Side-chain replacements in a minibinder against an actinomycete virulence factor domain-containing protein

The surface this binder covers has two parts. On one side, strands present a tryptophan and small aliphatic side chains bordered by charged residues. On the other, helices and a connecting loop offer methionines, a tyrosine, acidic groups and exposed backbone. The target is a virulence factor domain-containing protein from Actinomycetes, and the binder is a helical miniprotein of 63 residues.

Target sequence: MSPRETGPQLSVIWWQDLPAQVVARDAARSARAELHPRFQRAIDRAAMGGGLAGADEYMEHWRTVTRPCGPDLDAEVAAEVAALEQAHPKERVEEIVRAVRDAREDTP

Starting binder sequence: SRIREAVRRIFERAGSLARAAAEFTEFMMELRARGLSEEDAREYLEAFKEYYEYEKELRRRAQ

Structure prediction before any mutation:
């Protein structure tokens, strides 16, 4: 039995509403590009606010969103990185960090 | 074990907890595309959590 999902795909790896990584792949290879450092720094701040989150809680928020993409994997990754960075300027990233911190303070 | 060694290497090269988790997530995607069993996926995840707690302690000591 062969897999039903074939052809190139692009994935964005998220922690909650913060993007962390973009990867595109097909049967032969994968391509990735780095997001601006503000995203990984923000994830660390949001997850570790007031103390480091436990492993179970931390990992439950990691998720992947995948869609089909074109065959030029490097171009696909670069375009998605640019779109994510445009959609998440520094002030938006700070809003997300604040919202995560507020939700943690409301937890019993 | 091969599972624990693979996870250890992710933490060695990552430089931050968020980068390690992102690389781990990508690594798991690649393994699942190759037919990783759910039992093995659980073993990888448990190894990741163990190293995560270890890294948290290292970062605490460095403060």

All structures here are predicted, and every change in binding is a computational model's assessment of them rather than a measurement.

At the start, binder helix 2 lays Ala21, Ala22 and Thr25 against a patch formed by target Tyr58, Trp62 and Ile13, while its Arg19 and Glu26 form salt bridges with target Glu34 and Arg32. Binder helix 3 covers target Met48, Ala55 and Met59 and hydrogen-bonds to the loop backbone. Each trial modifies the best design so far, and replacements always refer to the binder.

Trial 1. E30D, K49R and E53Y together make predicted binding much weaker. In helix 3 of the starting binder, Lys49 forms a salt bridge with target Asp56 and Glu53 hydrogen-bonds to the backbone of target Ala55; Glu30, in helix 2, has no regular partner. The variant cannot be placed reliably, so its contacts are unknown. Two larger side chains may crowd target Ala55. The starting design stays.

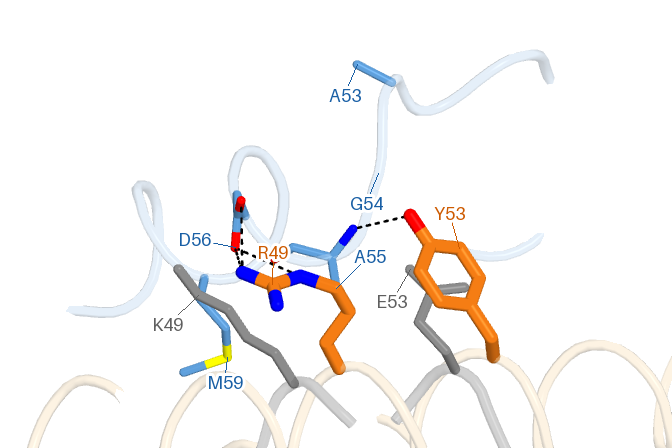
K49R and E53Y near target Ala55, Asp56 and Met59, with old side chains in gray, new ones in orange and target residues in blue. Here and below, any dashes link polar atoms that lie close in one sampled model; the text goes by what most predictions agree on, which may be fewer bonds.

Trial 2. With L17R and F48Y, the design ranks far lower. Binder Leu17, in helix 2, ordinarily makes a backbone hydrogen bond to target Tyr58, and binder Phe48, in helix 3, rests on target Met59. Both replacements bring polar groups to largely nonpolar surroundings, but no dependable complex emerges to show which is responsible.

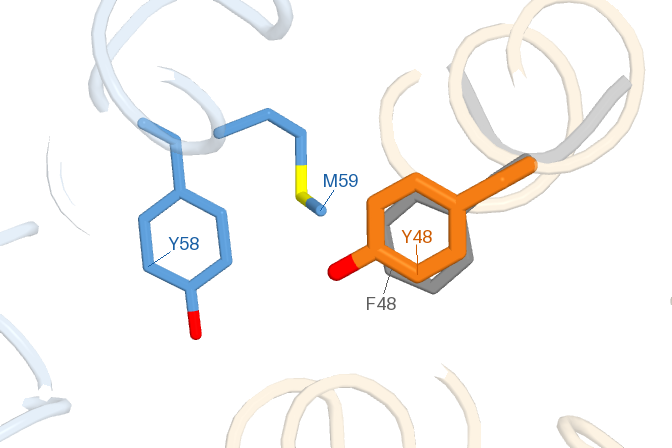
F48Y beside target Tyr58 and Met59, with the variant superimposed on the earlier design's pose.

Trial 3. The combination of L17V, E26Q and E53Q is computed to be unfavorable. Binder Val17 lies against target Met48 and Tyr58, and both glutamines still touch the target. However, position 26 loses its salt bridge to target Arg32, and position 53 its hydrogen bond to target Ala55. Binder Glu23 takes over the salt bridge, so the lost bonds may be only part of the explanation.

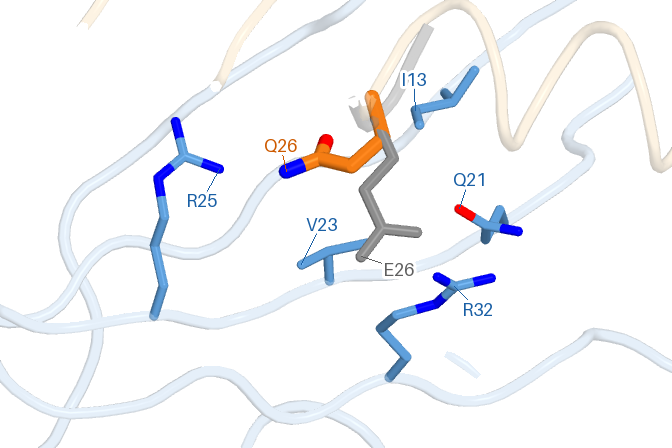
E26Q among target Ile13, Val23 and Arg32.

Trial 4. E26L and E53L leave predicted affinity essentially unchanged. The same two polar bonds disappear, but the leucines offer nonpolar contact: binder Leu26 with target Val23, and binder Leu53 with target Leu52 and Ala55. Binder Glu23 again pairs with target Arg32 and also hydrogen-bonds to target Gln21. Gains and losses seem to cancel, and neither replacement is kept.

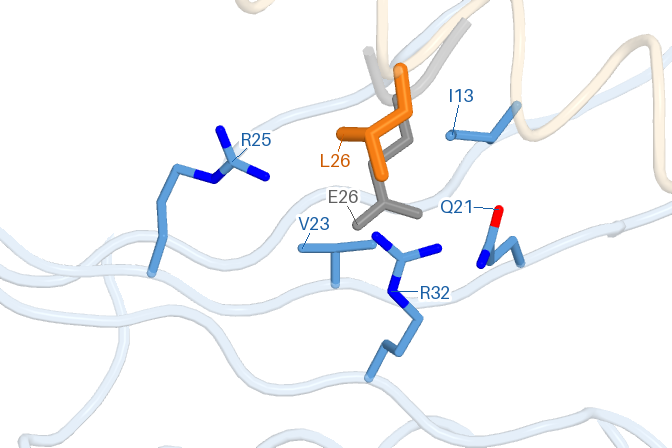
E26L with target Gln21, Val23 and Arg32.

Trial 5. Predicted affinity decreases sharply with A22L, K49R and Y52W. Binder Ala22 sits directly on target Trp62, while binder Tyr52, in helix 3, nestles against target Met48, Ala55 and Tyr58 and hydrogen-bonds to the backbone of target Ala53. Larger residues may not fit these spaces, although the variant's placement is too uncertain to confirm a clash.

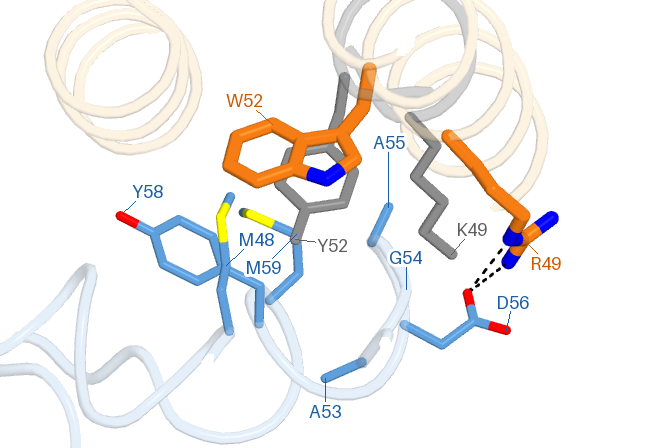
Y52W and K49R near target Met48, Ala55, Asp56 and Tyr58.

Trial 6. R19K and T25I make predicted binding stronger. In helix 2, binder Thr25 touches only target Ile13, whereas Ile25 also reaches target Trp62, presenting hydrocarbon in place of a hydroxyl to a nonpolar patch. Binder Lys19 only grazes target Glu34 and Gln40, giving up arginine's salt bridge and hydrogen bond. The contacts suggest that the benefit lies at position 25, though neither change is tested alone. Both are carried forward.

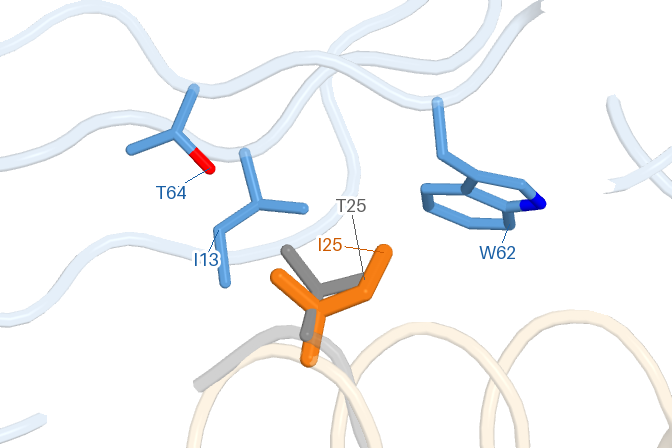
T25I beside target Ile13, Trp62 and Thr64.

Trial 7. A variant carrying E23A, E26Q and Y52K ranks far below the best design so far. It removes both binder glutamates near target Arg32, along with the aromatic ring that lies on target Ala55 and Tyr58. No trustworthy arrangement is found for it, plausibly because the grip of both helices is disturbed at once.

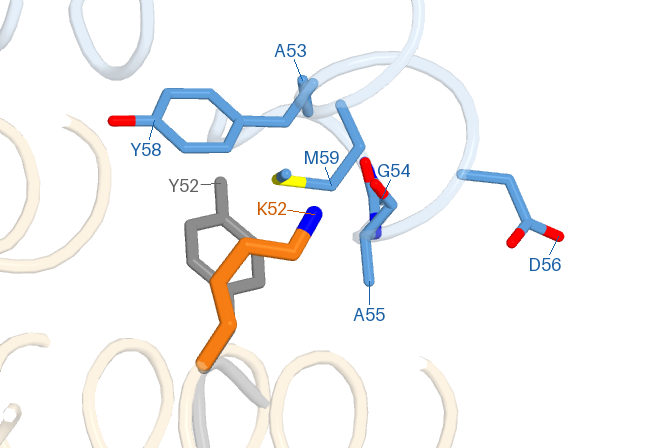
Y52K near target Ala53, Ala55 and Tyr58, with the variant overlaid on the earlier design's pose.

Trial 8. Predicted affinity increases with K19R, E23W and E43R. The restored binder Arg19 regains its salt bridge to target Glu34 and hydrogen bond to target Gln40. One turn along helix 2, where Glu23 hardly reached target Arg32, Trp23 leans on target Glu34 and hydrogen-bonds to it, as an indole's broad face and NH group allow. Binder Glu26 adds a hydrogen bond to target Gln21, while binder Arg43, in helix 3, makes no lasting contact. The contributions cannot be separated, and all three replacements enter the best design so far.

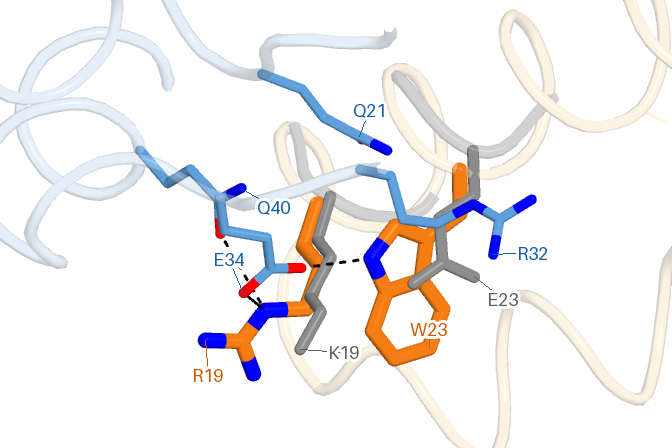
K19R and E23W with target Gln21, Arg32, Glu34 and Gln40.

Trial 9. E26R with L45M is computed to be strongly unfavorable. Binder Glu26 pairs with target Arg32, so an arginine here would put like charges side by side. Binder Leu45, in helix 3, only brushes target Met59. Repulsion is a reasonable inference, but the variant has no reliable bound structure to verify it.

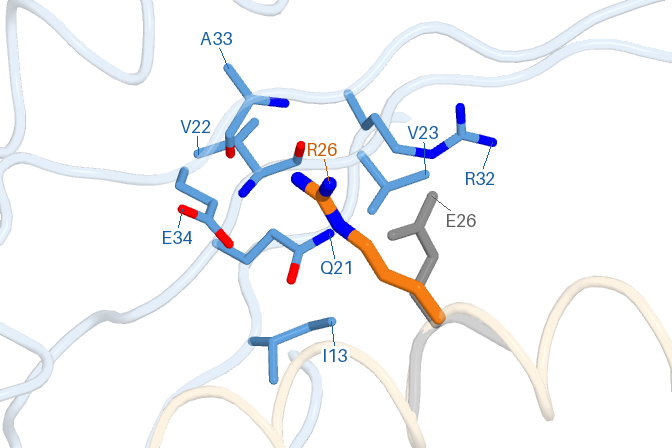
E26R near target Gln21, Val23 and Arg32, with the variant placed on the earlier design's pose.

Trial 10. After L17K, E26Y and F48I, predicted binding is much weaker. Binder Lys17 loses leucine's packing on target Met48 and the backbone hydrogen bond to target Tyr58. Binder Tyr26 hydrogen-bonds to target Ser30 but cannot form a salt bridge with target Arg32, and binder Ile48 still meets target Met59. New bonds elsewhere, including a salt bridge from binder Glu30 to target Arg25, apparently fail to compensate.

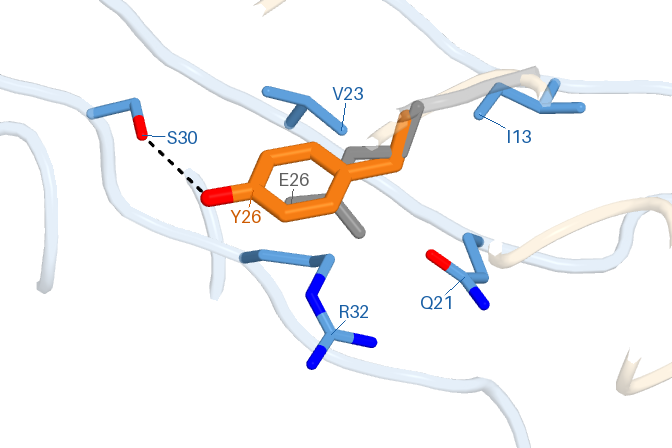
E26Y among target Val23, Ser30 and Arg32.

Trial 11. With L17E, W23F and F48Y, the design ranks about level with the best so far. Binder Glu17 preserves both of leucine's contacts, and binder Tyr48 stays on target Met59. Binder Phe23 covers target Glu34 without a hydrogen bond, hinting that the ring itself is useful. Since tyrosine is tolerated here, suspicion in trial 2 shifts toward binder Arg17. None of these replacements is adopted.

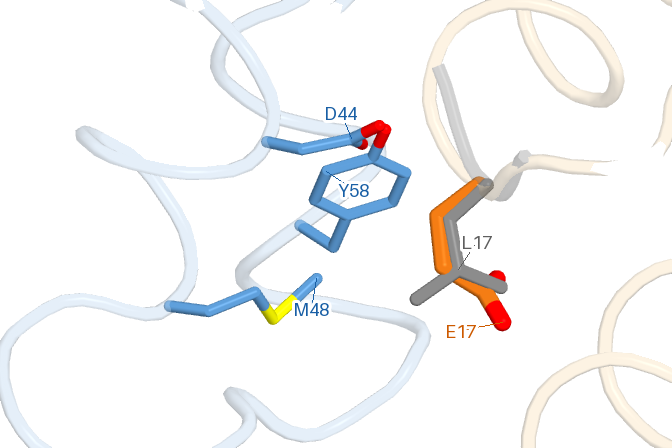
L17E beside target Asp44, Met48 and Tyr58.

Trial 12. A22S and I25T are computed to be roughly neutral. Returning to threonine costs binder position 25 its contact with target Trp62. Binder Ser22, however, remains against that ring and adds hydrogen bonds to target Gln21. One change may offset the other, or both may be small, and the best design so far stands.

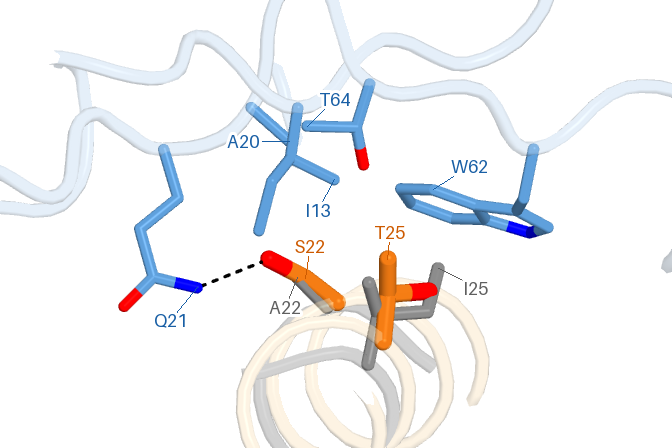
A22S and I25T with target Ile13, Gln21 and Trp62.

Trial 13. Predicted affinity decreases with F48Y and K49L. Binder Tyr48 again rests on target Met59. Binder Leu49 still touches target Ala55, but loses lysine's packing and salt bridge with target Asp56. Given that Tyr48 is accommodated in trial 11, the missing charge pair is the likelier cause.

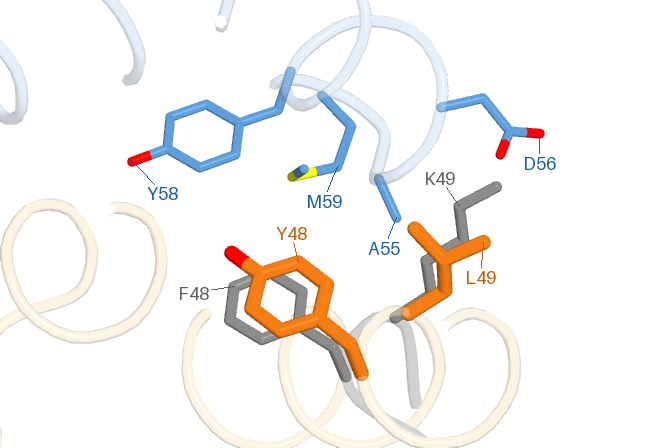
K49L and F48Y near target Ala55, Asp56 and Met59.

Trial 14. A18K, W23M and Y52W give much weaker predicted binding. Binder Ala18, in helix 2, is tucked among target Gln40, Ile43 and Trp62, probably leaving little room for lysine. The other replacements remove the binder groups that hydrogen-bond to target Glu34 and Ala53. With no convincing placement for the variant, any of the three could be responsible.

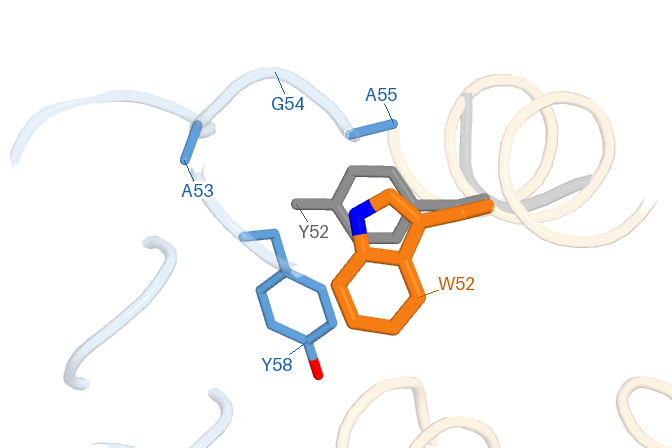
Y52W beside target Ala53, Ala55 and Tyr58, with the variant superimposed on the earlier design's pose.

Trial 15. The design with W23E, M28L and R43E ranks lower. Binder Glu23 gives up tryptophan's packing and hydrogen bond with target Glu34 and scarcely reaches target Arg32, while binder Glu26 loses its bond to target Gln21. Binder positions 28 and 43 have no consistent target contact before or after. This points toward Trp23 as useful, although indirect effects of the other two remain possible.

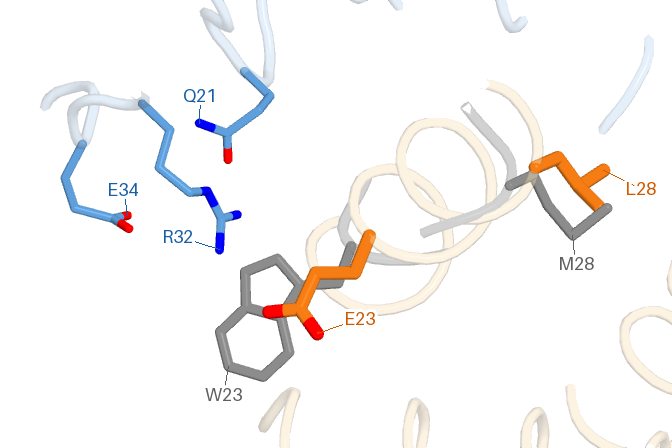
W23E and M28L shown with target Gln21, Arg32 and Glu34.

Trial 16. A18N and Y52F are computed to be unfavorable. Binder Asn18 hydrogen-bonds to target Tyr58, but loses alanine's backbone bond to target Asp44 and its packing on target Gln40 and Trp62. Binder Leu17 and Trp23 also lose hydrogen bonds, as though the larger residue shifts helix 2. Binder Phe52 keeps the ring contacts but lacks the hydroxyl for bonding to target Ala53. A new salt bridge from binder Arg59 to target Asp44 seems insufficient to compensate.

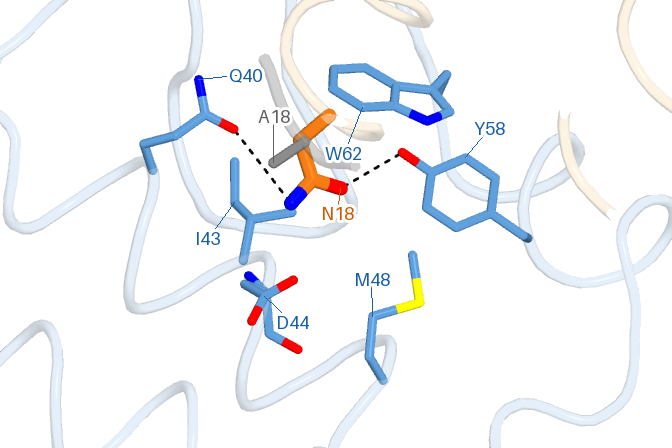
A18N among target Gln40, Ile43, Asp44 and Tyr58.

Trial 17. Predicted binding is about the same with I25M and E26N. Binder Asn26 retains contact with target Val23 but not with target Arg32 or Gln21. Meanwhile, binder Met25 spans target Ile13, Trp62 and Arg63, and binder Met29 settles onto target Ser11, Ile13 and Val23. Added packing may balance the lost polar bonds, and the pair is not retained.

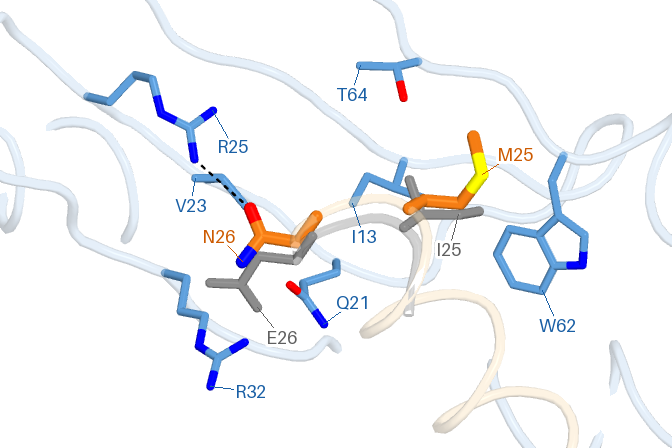
E26N and I25M near target Ile13, Val23, Arg32 and Trp62.

Trial 18. With A18L, A21P and E26N, predicted affinity decreases greatly. Leucine may overfill the space around binder Ala18. Proline replaces binder Ala21, which faces target Tyr58 and Trp62, and could distort helix 2. The variant's contacts cannot be established, but the tolerance of binder Asn26 in trial 17 makes those two the stronger suspects.

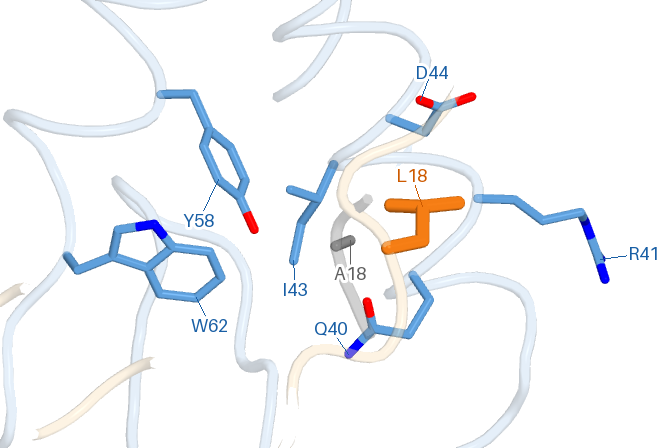
A18L beside target Gln40, Ile43, Asp44 and Trp62.

The best design overall comes from trial 8. It differs from the start by E23W, T25I and E43R, with position 19 back at arginine. Its predicted binding is much stronger than that of the starting design, and its interface is modelled with confidence.

Final binder sequence: SRIREAVRRIFERAGSLARAAAWFIEFMMELRARGLSEEDARRYLEAFKEYYEYEKELRRRAQ

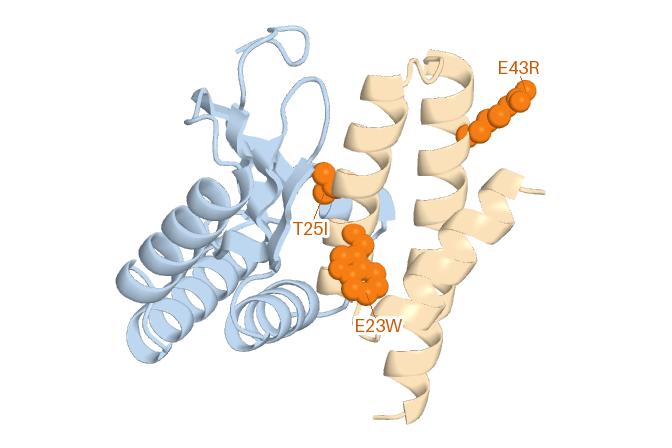
The whole final complex, with the target in pale blue, the binder in pale orange and side chains that differ from the start as orange spheres.

For this target, the predictions favor a helix 2 with small residues where it approaches most closely: alanine at binder positions 18 and 21, and alanine or serine at 22, all around target Trp62. A nonpolar residue such as isoleucine at 25 extends that packing to target Ile13. Along the polar edge, they favor binder Arg19 and an aromatic residue at 23 against target Glu34. Binder Glu26 suits target Arg32, though neutral residues are tolerated there when other contacts are gained.

On helix 3, the predictions favor an aromatic ring at binder position 48 over target Met59, lysine at 49 for target Asp56, and tyrosine at 52, which both packs and hydrogen-bonds. Binder Glu53 and Lys56 add bonds to the target backbone at Ala55 and Ala53.

The binder changes to avoid, all inferred from combined replacements, are positive charge at 17 or 26, extra bulk at 18, leucine at 22, proline at 21, and the loss of Lys49 or Tyr52.